# A minibinder against the helical face of a ParE-like toxin

The surface this binder covers is mostly helical, with a short stretch of strand along one side. It has a hydrophobic middle, basic side chains at one end and acidic ones toward the other. It belongs to a ParE-like toxin from a type II toxin-antitoxin system of Bacteroides, and the binder is a 68-residue miniprotein. All structures and effects on binding described here are computed, not measured.

Target sequence: MMKIAWTIRAQKRVIEILEYSQQEFGNKAADRLARTIEQKTLQLINNPFRGPVELILAKEKQISCRYLLVNPYKIIYYVDEKEETIFIVTLFHTHQHPSKLNREVGL

Starting binder: MNASLLMKRRSKDYLEKNGFKPLKELKKGVYIYKDKDGYPYTYSEKVKVVFQFEAKSIEEIIKVFKND

This is the structural model for those sequences.
Amino acid sequence: MMKIAWTIRAQKRVIEILEYSQQEFGNKAADRLARTIEQKTLQLINNPFRGPVELILAKEKQISCRYLLVNPYKIIYYVDEKEETIFIVTLFHTHQHPSKLNREVGL
Amino acid sequence: MNASLLMKRRSKDYLEKNGFKPLKELKKGVYIYKDKDGYPYTYSEKVKVVFQFEAKSIEEIIKVFKND
């Protein structure tokens, strides 16, 4: 059975995103966002490849990262089949320039 | 040794009543806690999110949180 691991960078990004949501849209919005992030990532346990391949990373870094959408964010993840682990690598705002995504992915 | 890292919503009071102890403040309101068995967790008090993480050195965690 696959397991989920959150990188330190992904943990930092979740905290930053939830703090922003709480500040700008209140506690209920931040709570809904946190629950959605949790629910979406837990769905990967039984369907690790459900997220599309993130093509920017595939072309530039030769890394098969995938993503889930939690509007307006992408959750970037990588499936390590040998370790039976899904790594949540970072979270990325869909309106940010793709070069920021490349800086945040260190595999 | 890979521990499953789970994101959970928890109050600070819940953590402390269940034997979690603060180990280090990474930045204002964000801490490393350890459970009663010594496993480390990242906790944000402001948004009440806890992550159990695979032990990398605490210094790596501090470095990542310093590099906003």

In the starting model, the binder's sheet lies against the target helix running from Ile8 to Gln22, while the binder's second helix covers the Ile8 and Lys12 end. Its first strand reaches Asp31, Ala34 and Ile37 on another target helix. Each mutant is made from the best design so far and compared with it.

## The sheet over the hydrophobic middle

Mutating phenylalanine 51 to isoleucine, in the binder's fifth strand, leaves the ranking about the same, so phenylalanine stays. Its ring touches target Trp6, Gln11, Val14 and Ile15, whereas isoleucine reaches only Gln11 and Ile15. Binder Val47 meanwhile picks up target Gln22. A smaller hydrophobic side chain seems adequate here.

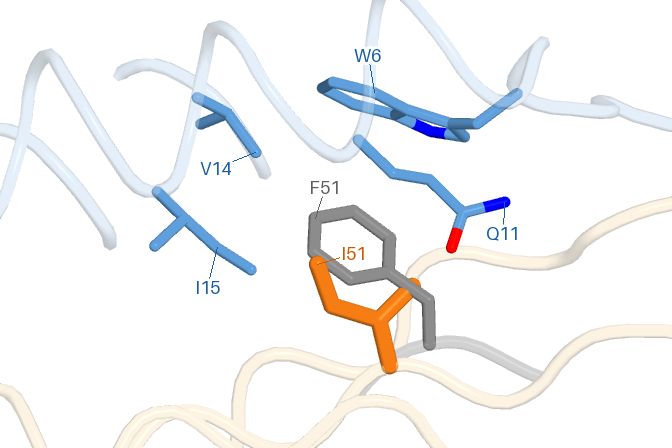
Phenylalanine 51 (gray) to isoleucine (orange), with target Trp6, Gln11, Val14 and Ile15 in blue. Here and below, any dashes link polar atoms that lie close in one sampled model; the text counts only contacts that most of the models share.

Serine 44 to leucine, in the fourth strand, is expected to reduce affinity. The serine sits against target Ile15, and with leucine the binder cannot be placed reliably. There may be too little room for a larger side chain, even beside a hydrophobic partner.

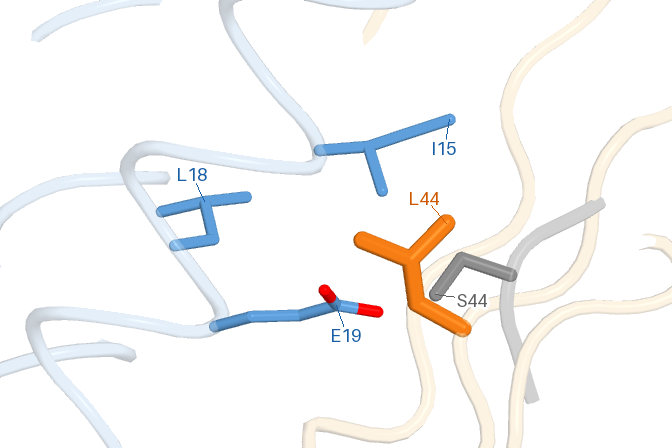
Serine 44 to leucine, with target Ile15, Leu18 and Glu19.

Glutamine 52 to lysine, in the fifth strand, ranks higher and is carried forward. Neither residue makes a lasting contact with the target, so the local contacts do not explain the gain. Binder Ser4 does acquire a hydrogen bond to the backbone of target Trp6, possibly an indirect effect.

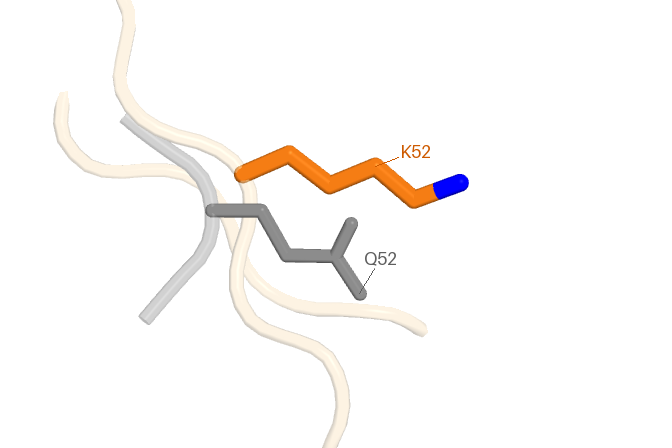
Glutamine 52 to lysine, with no target residue near enough to show.

## Around target Gln11, Lys12 and Ile15

In the binder's second helix, phenylalanine 65 to lysine underperforms in silico. The ring lies across target Ile8, Lys12 and Ile15, but lysine finds no steady partner. The binder shifts, bringing its Ile58 against target Val89 and Val105 and its Ile61 against target Tyr78. Replacing a hydrophobic ring with a positive charge beside Lys12 probably unseats this helix.

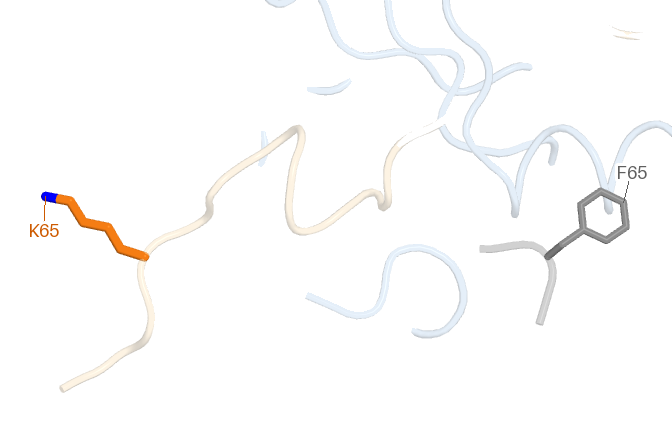
Phenylalanine 65 to lysine, with the old binder superposed on the new pose and no target residue in range.

Threonine 42 to serine, in the fourth strand, ranks lower. Threonine hydrogen-bonds to target Gln11, while serine only grazes it, and the bond from binder Ser4 to target Trp6 also goes. Since both residues have a hydroxyl, the missing methyl branch may be what holds this spot in shape.

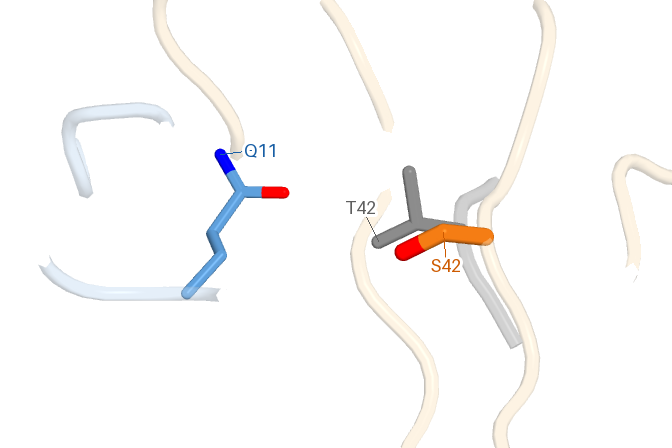
Threonine 42 to serine, beside target Gln11.

Combining phenylalanine 51 to histidine with aspartate 68 to tyrosine, at the binder's C-terminus, is expected to reduce affinity sharply. The mutant has no dependable pose. It puts a polar ring where Phe51 met target Trp6, Gln11 and Val14, and removes the charge that paired with target Lys12. Either change could be responsible.

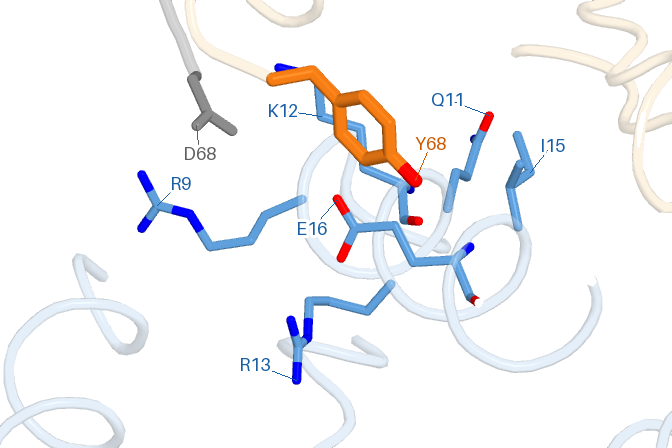
Aspartate 68 to tyrosine, superposed on the earlier pose, with target Arg9, Gln11, Lys12, Arg13, Ile15 and Glu16.

Phenylalanine 65 to tryptophan is expected to enhance affinity, and it joins Lys52 in the best design so far. The indole keeps target Lys12 and Ile15 but gives up Ile8. Elsewhere, binder Lys27 gains a salt bridge to target Glu19, and binder Ser4 loses its bond to the Trp6 backbone. The broader ring plausibly makes a better cover for Ile15 and the aliphatic stem of Lys12.

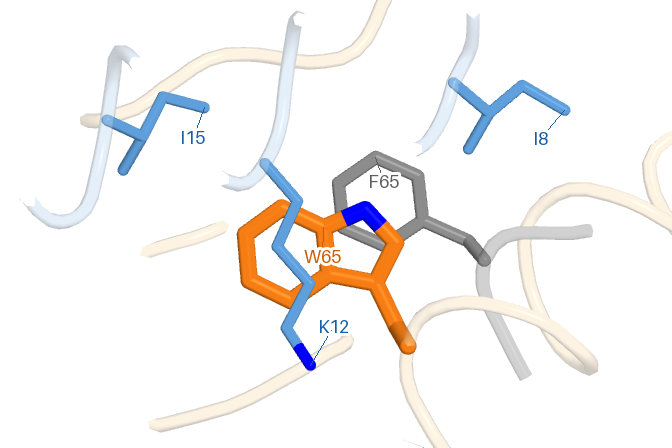
Phenylalanine 65 to tryptophan, with target Ile8, Lys12 and Ile15.

A mutant pairing threonine 42 to isoleucine with tryptophan 65 to phenylalanine ranks lower. Position 42 only skims the target before and after. Phe65 holds target Ile8 and Lys12 in place of Lys12 and Ile15, and the bridge from binder Lys27 to target Glu19 disappears. Given the single mutation at 65, losing the tryptophan is the likelier cause.

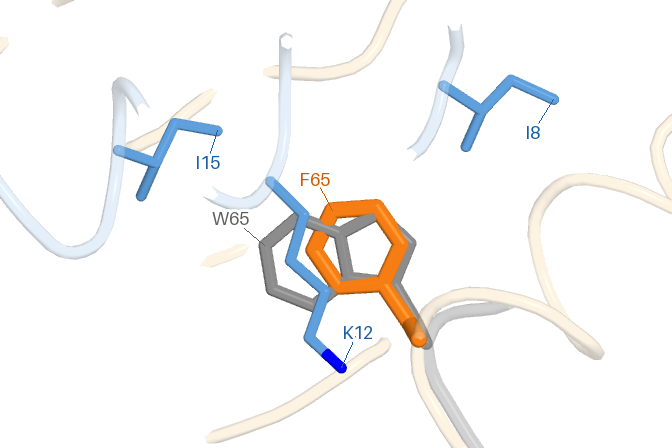
Tryptophan 65 to phenylalanine, with target Ile8, Lys12 and Ile15.

## The binder's termini and the surface around target Trp6 and Ile8

At the N-terminus, methionine 1 to tyrosine makes no real difference to the ranking and is not kept. Methionine rests on target Phe87, whereas tyrosine merely brushes Phe87 and Gly106. Binder Met7 gains a contact with target Val14. Close packing at this tip appears dispensable.

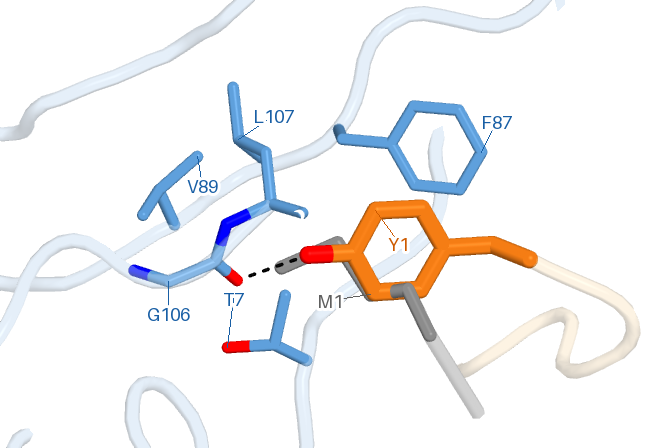
Methionine 1 to tyrosine, with target Thr7, Phe87, Val89, Gly106 and Leu107.

Isoleucine 61 to tyrosine, in the second helix, together with aspartate 68 to glutamate leaves predicted affinity about level, and neither is adopted. Tyr61 keeps target Ile8 and adds a hydrogen bond to Gln11. Glu68 pairs with target Arg9, where aspartate paired with Lys12 and Arg13. Lost contacts with target Glu19 and Gln22, at the far end of that helix, may offset any gain.

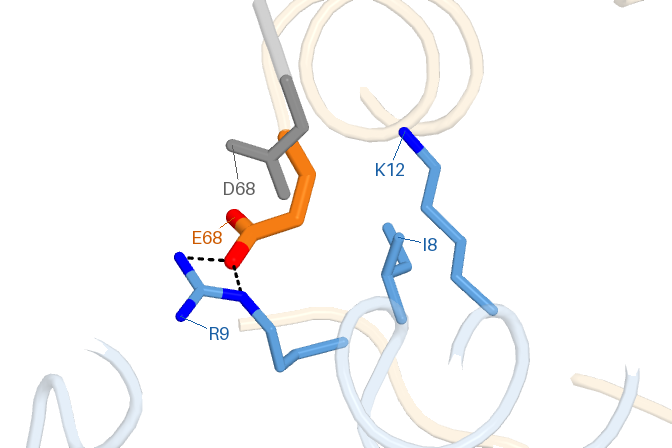
Aspartate 68 to glutamate, with the old binder superposed on the new pose, beside target Ile8, Arg9 and Lys12.

Phenylalanine 51 to tyrosine plus glutamate 60 to isoleucine, in the second helix, underperforms badly in silico. Beforehand, Phe51 sits among target Trp6, Gln11, Val14 and Ile15, and Glu60 leans on Ile8. Afterward, no trustworthy pose emerges. Burying a hydroxyl in that patch could be costly, although the two mutations cannot be separated.

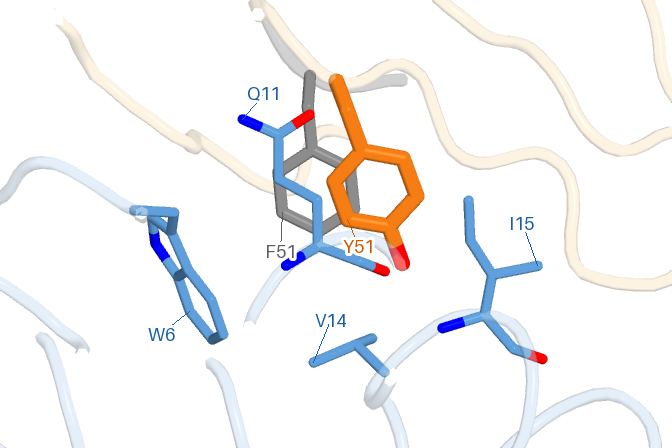
Phenylalanine 51 to tyrosine, superposed on the earlier pose, with target Trp6, Gln11, Val14 and Ile15.

Alanine 3 to phenylalanine, in the N-terminal loop, ranks alongside the best design so far and is left behind. The ring keeps target Phe87 and trades Ala5 for Trp6 and Thr7. This edge seems to accept bulk without rewarding it.

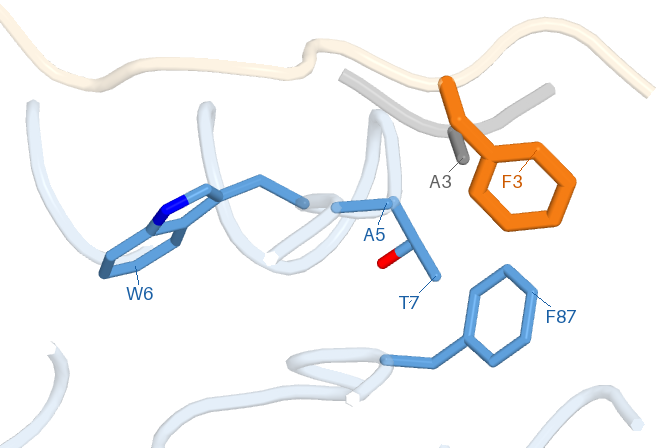
Alanine 3 to phenylalanine, with target Ala5, Trp6, Thr7 and Phe87.

## Along the target helix from Ile8 to Ile15

Valine 50 to leucine, in the fifth strand, and phenylalanine 53 to valine, in the following loop, together outperform the best design so far in silico. Both are carried forward. Position 50 has no persistent target contact in either form, and position 53 touches target Ile8 in both. The backbone of binder Lys52 gains a hydrogen bond to target Gln11, while the N-terminal loop loses contacts with target Ala5 and Trp6. The strand may settle more comfortably, but neither mutation can be credited alone.

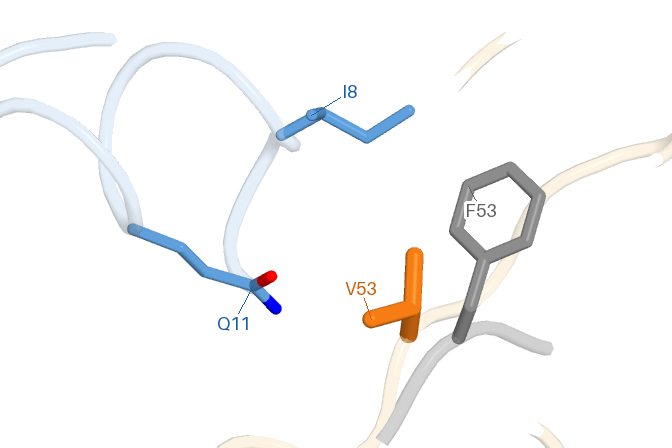
Phenylalanine 53 to valine, with target Ile8 and Gln11.

On its own, threonine 42 to isoleucine is neutral in the ranking, so threonine remains. Both side chains lightly touch target Gln11 and Ile15, and binder Asp68 now comes near the like-charged target Glu16. Although the background has changed, this supports attributing the earlier double mutant's decline to the loss of Trp65.

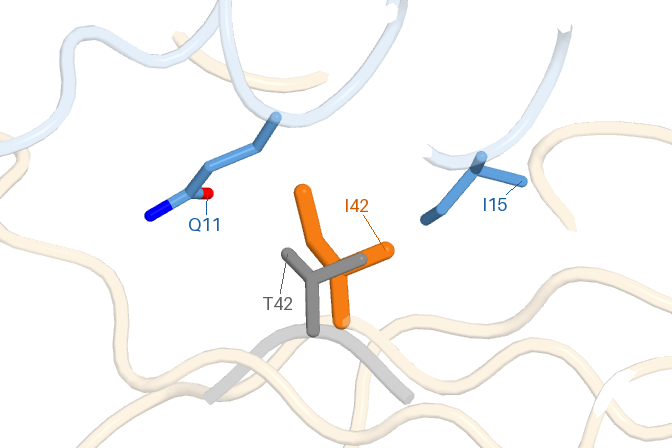
Threonine 42 to isoleucine, with target Gln11 and Ile15.

Tryptophan 65 to aspartate ranks far lower. Packing against target Lys12 and Ile15 vanishes and the binder moves, losing the links from its Lys27 and Ser44 to target Glu19 and from its Val47 to target Gln22. Both charges have now displaced the binder, which suggests that this site needs hydrophobic cover more than a charge partner for Lys12.

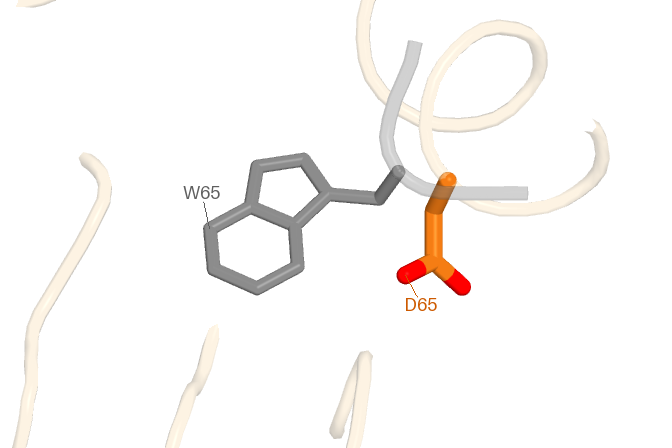
Tryptophan 65 to aspartate, with the old binder superposed on the new pose and no target residue close enough to draw.

Phenylalanine 51 to proline with tryptophan 65 to phenylalanine is expected to reduce affinity greatly. The original rings both meet target Ile15, and the mutant cannot be positioned with confidence. Proline removes a ring from the Trp6 and Val14 patch and an amide hydrogen from the strand, which may compound the disadvantage already seen for Phe65.

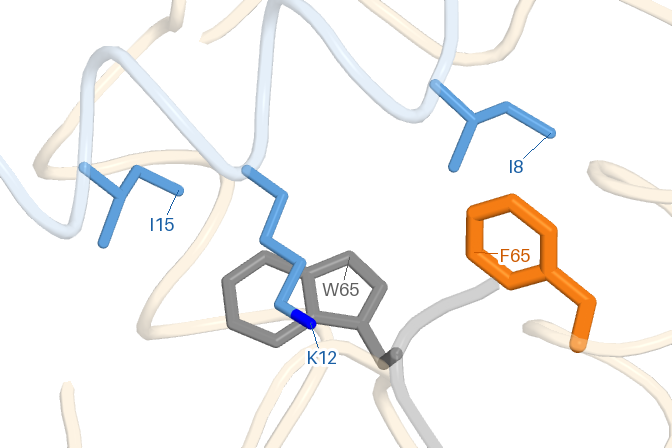
Tryptophan 65 to phenylalanine, superposed on the earlier pose, with target Ile8, Lys12 and Ile15.

With threonine 42 to valine, predicted affinity holds steady and the mutation is not retained. Valine keeps a glancing contact with target Ile15 and loses the one with Gln11. Threonine, isoleucine and valine all branch at the beta carbon and serine does not, so shape seems to matter more here than the hydroxyl.

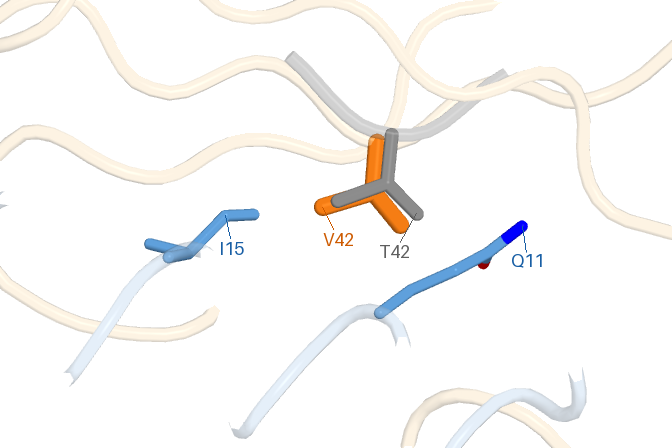
Threonine 42 to valine, with target Gln11 and Ile15.

## The acidic rim and target Ile8

Arginine 9 to lysine, in the binder's first strand, combined with isoleucine 61 to glutamine ranks much lower. Lysine preserves the salt bridge to target Asp31 but loses the packing on Ala34, while glutamine sets a polar group against target Ile8. Hydrogen bonds from binder Ser44 to target Glu19 and from binder Lys52 to target Gln11 go, though binder Thr42 gains one to Gln11. These modest changes do not fully explain so large a drop, or say which mutation causes it.

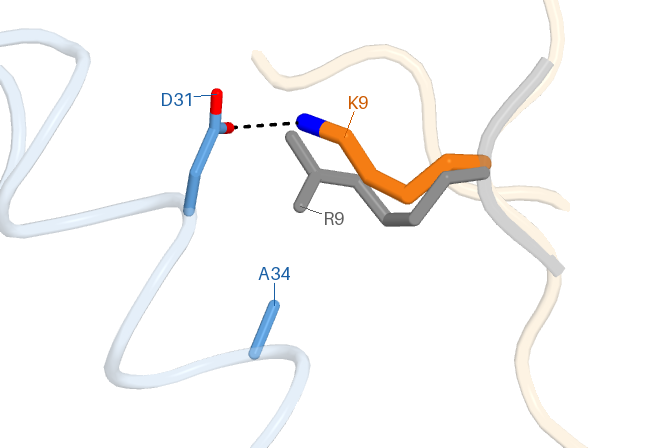
Arginine 9 to lysine, with target Asp31 and Ala34.

Lysine 46 to arginine, in the loop after the fourth strand, plus glutamate 60 to arginine performs about equally in silico, and neither is kept. Arg46 still lies against target Glu19 but loses the backbone hydrogen bond to Gln22. Position 60 touches target Ile8 with either charge, presumably through its aliphatic stem. New backbone bonds to target Trp6 and Lys12 may balance losses at Gln11 and Gln22.

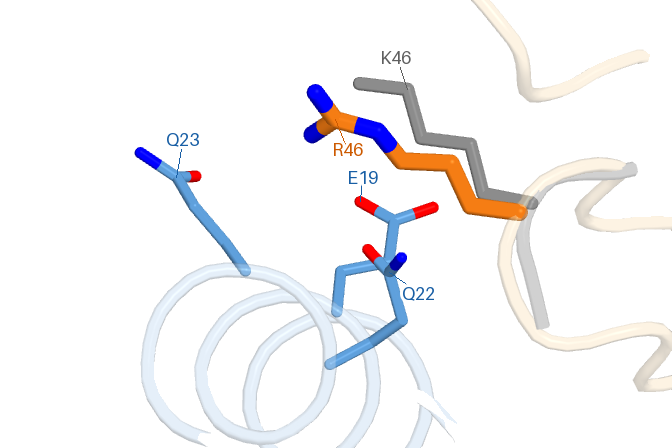
Lysine 46 to arginine, with target Glu19, Gln22 and Gln23.

## The whole interface

The best design overall carries valine 50 to leucine, glutamine 52 to lysine, phenylalanine 53 to valine and phenylalanine 65 to tryptophan. It ranks far higher than the start, and its interface is predicted with confidence.

Final binder: MNASLLMKRRSKDYLEKNGFKPLKELKKGVYIYKDKDGYPYTYSEKVKVLFKVEAKSIEEIIKVWKND

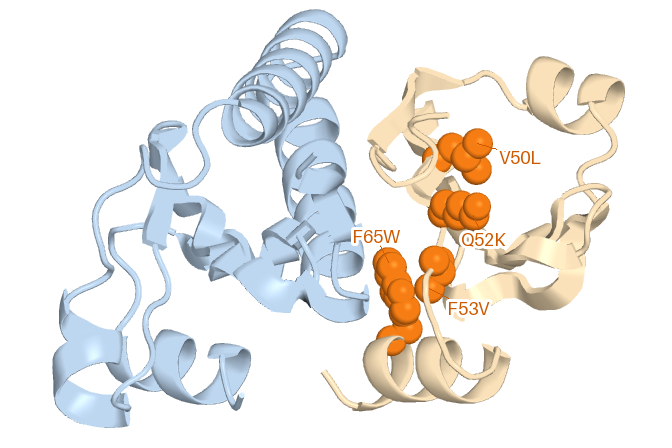
The final complex, with the target in pale blue, the binder in pale orange and the side chains that differ from the start as orange spheres.

The predictions favor a binder that covers target Ile15 and its neighbors with two hydrophobic anchors. At binder position 65, a large aromatic does best, with tryptophan ahead of phenylalanine. At 51, phenylalanine or isoleucine serves. Nearby, the models prefer a beta-branched residue at 42 and small serine over leucine at 44. They also favor Lys52 and the Leu50 and Val53 pair, apparently for indirect reasons.

Around this core, the modelled binder matches the target's charges: its Arg9 meets Asp31, its Lys27 meets Glu19, and its Asp68 meets target Arg9 and Arg13. Binder positions 1 and 3 tolerate an aromatic ring without benefit. The predictions argue against either charge at 65 and against giving up binder Arg9 and Ile61 together. Polar rings and proline at 51 also look unfavorable, though each was tried only alongside another mutation.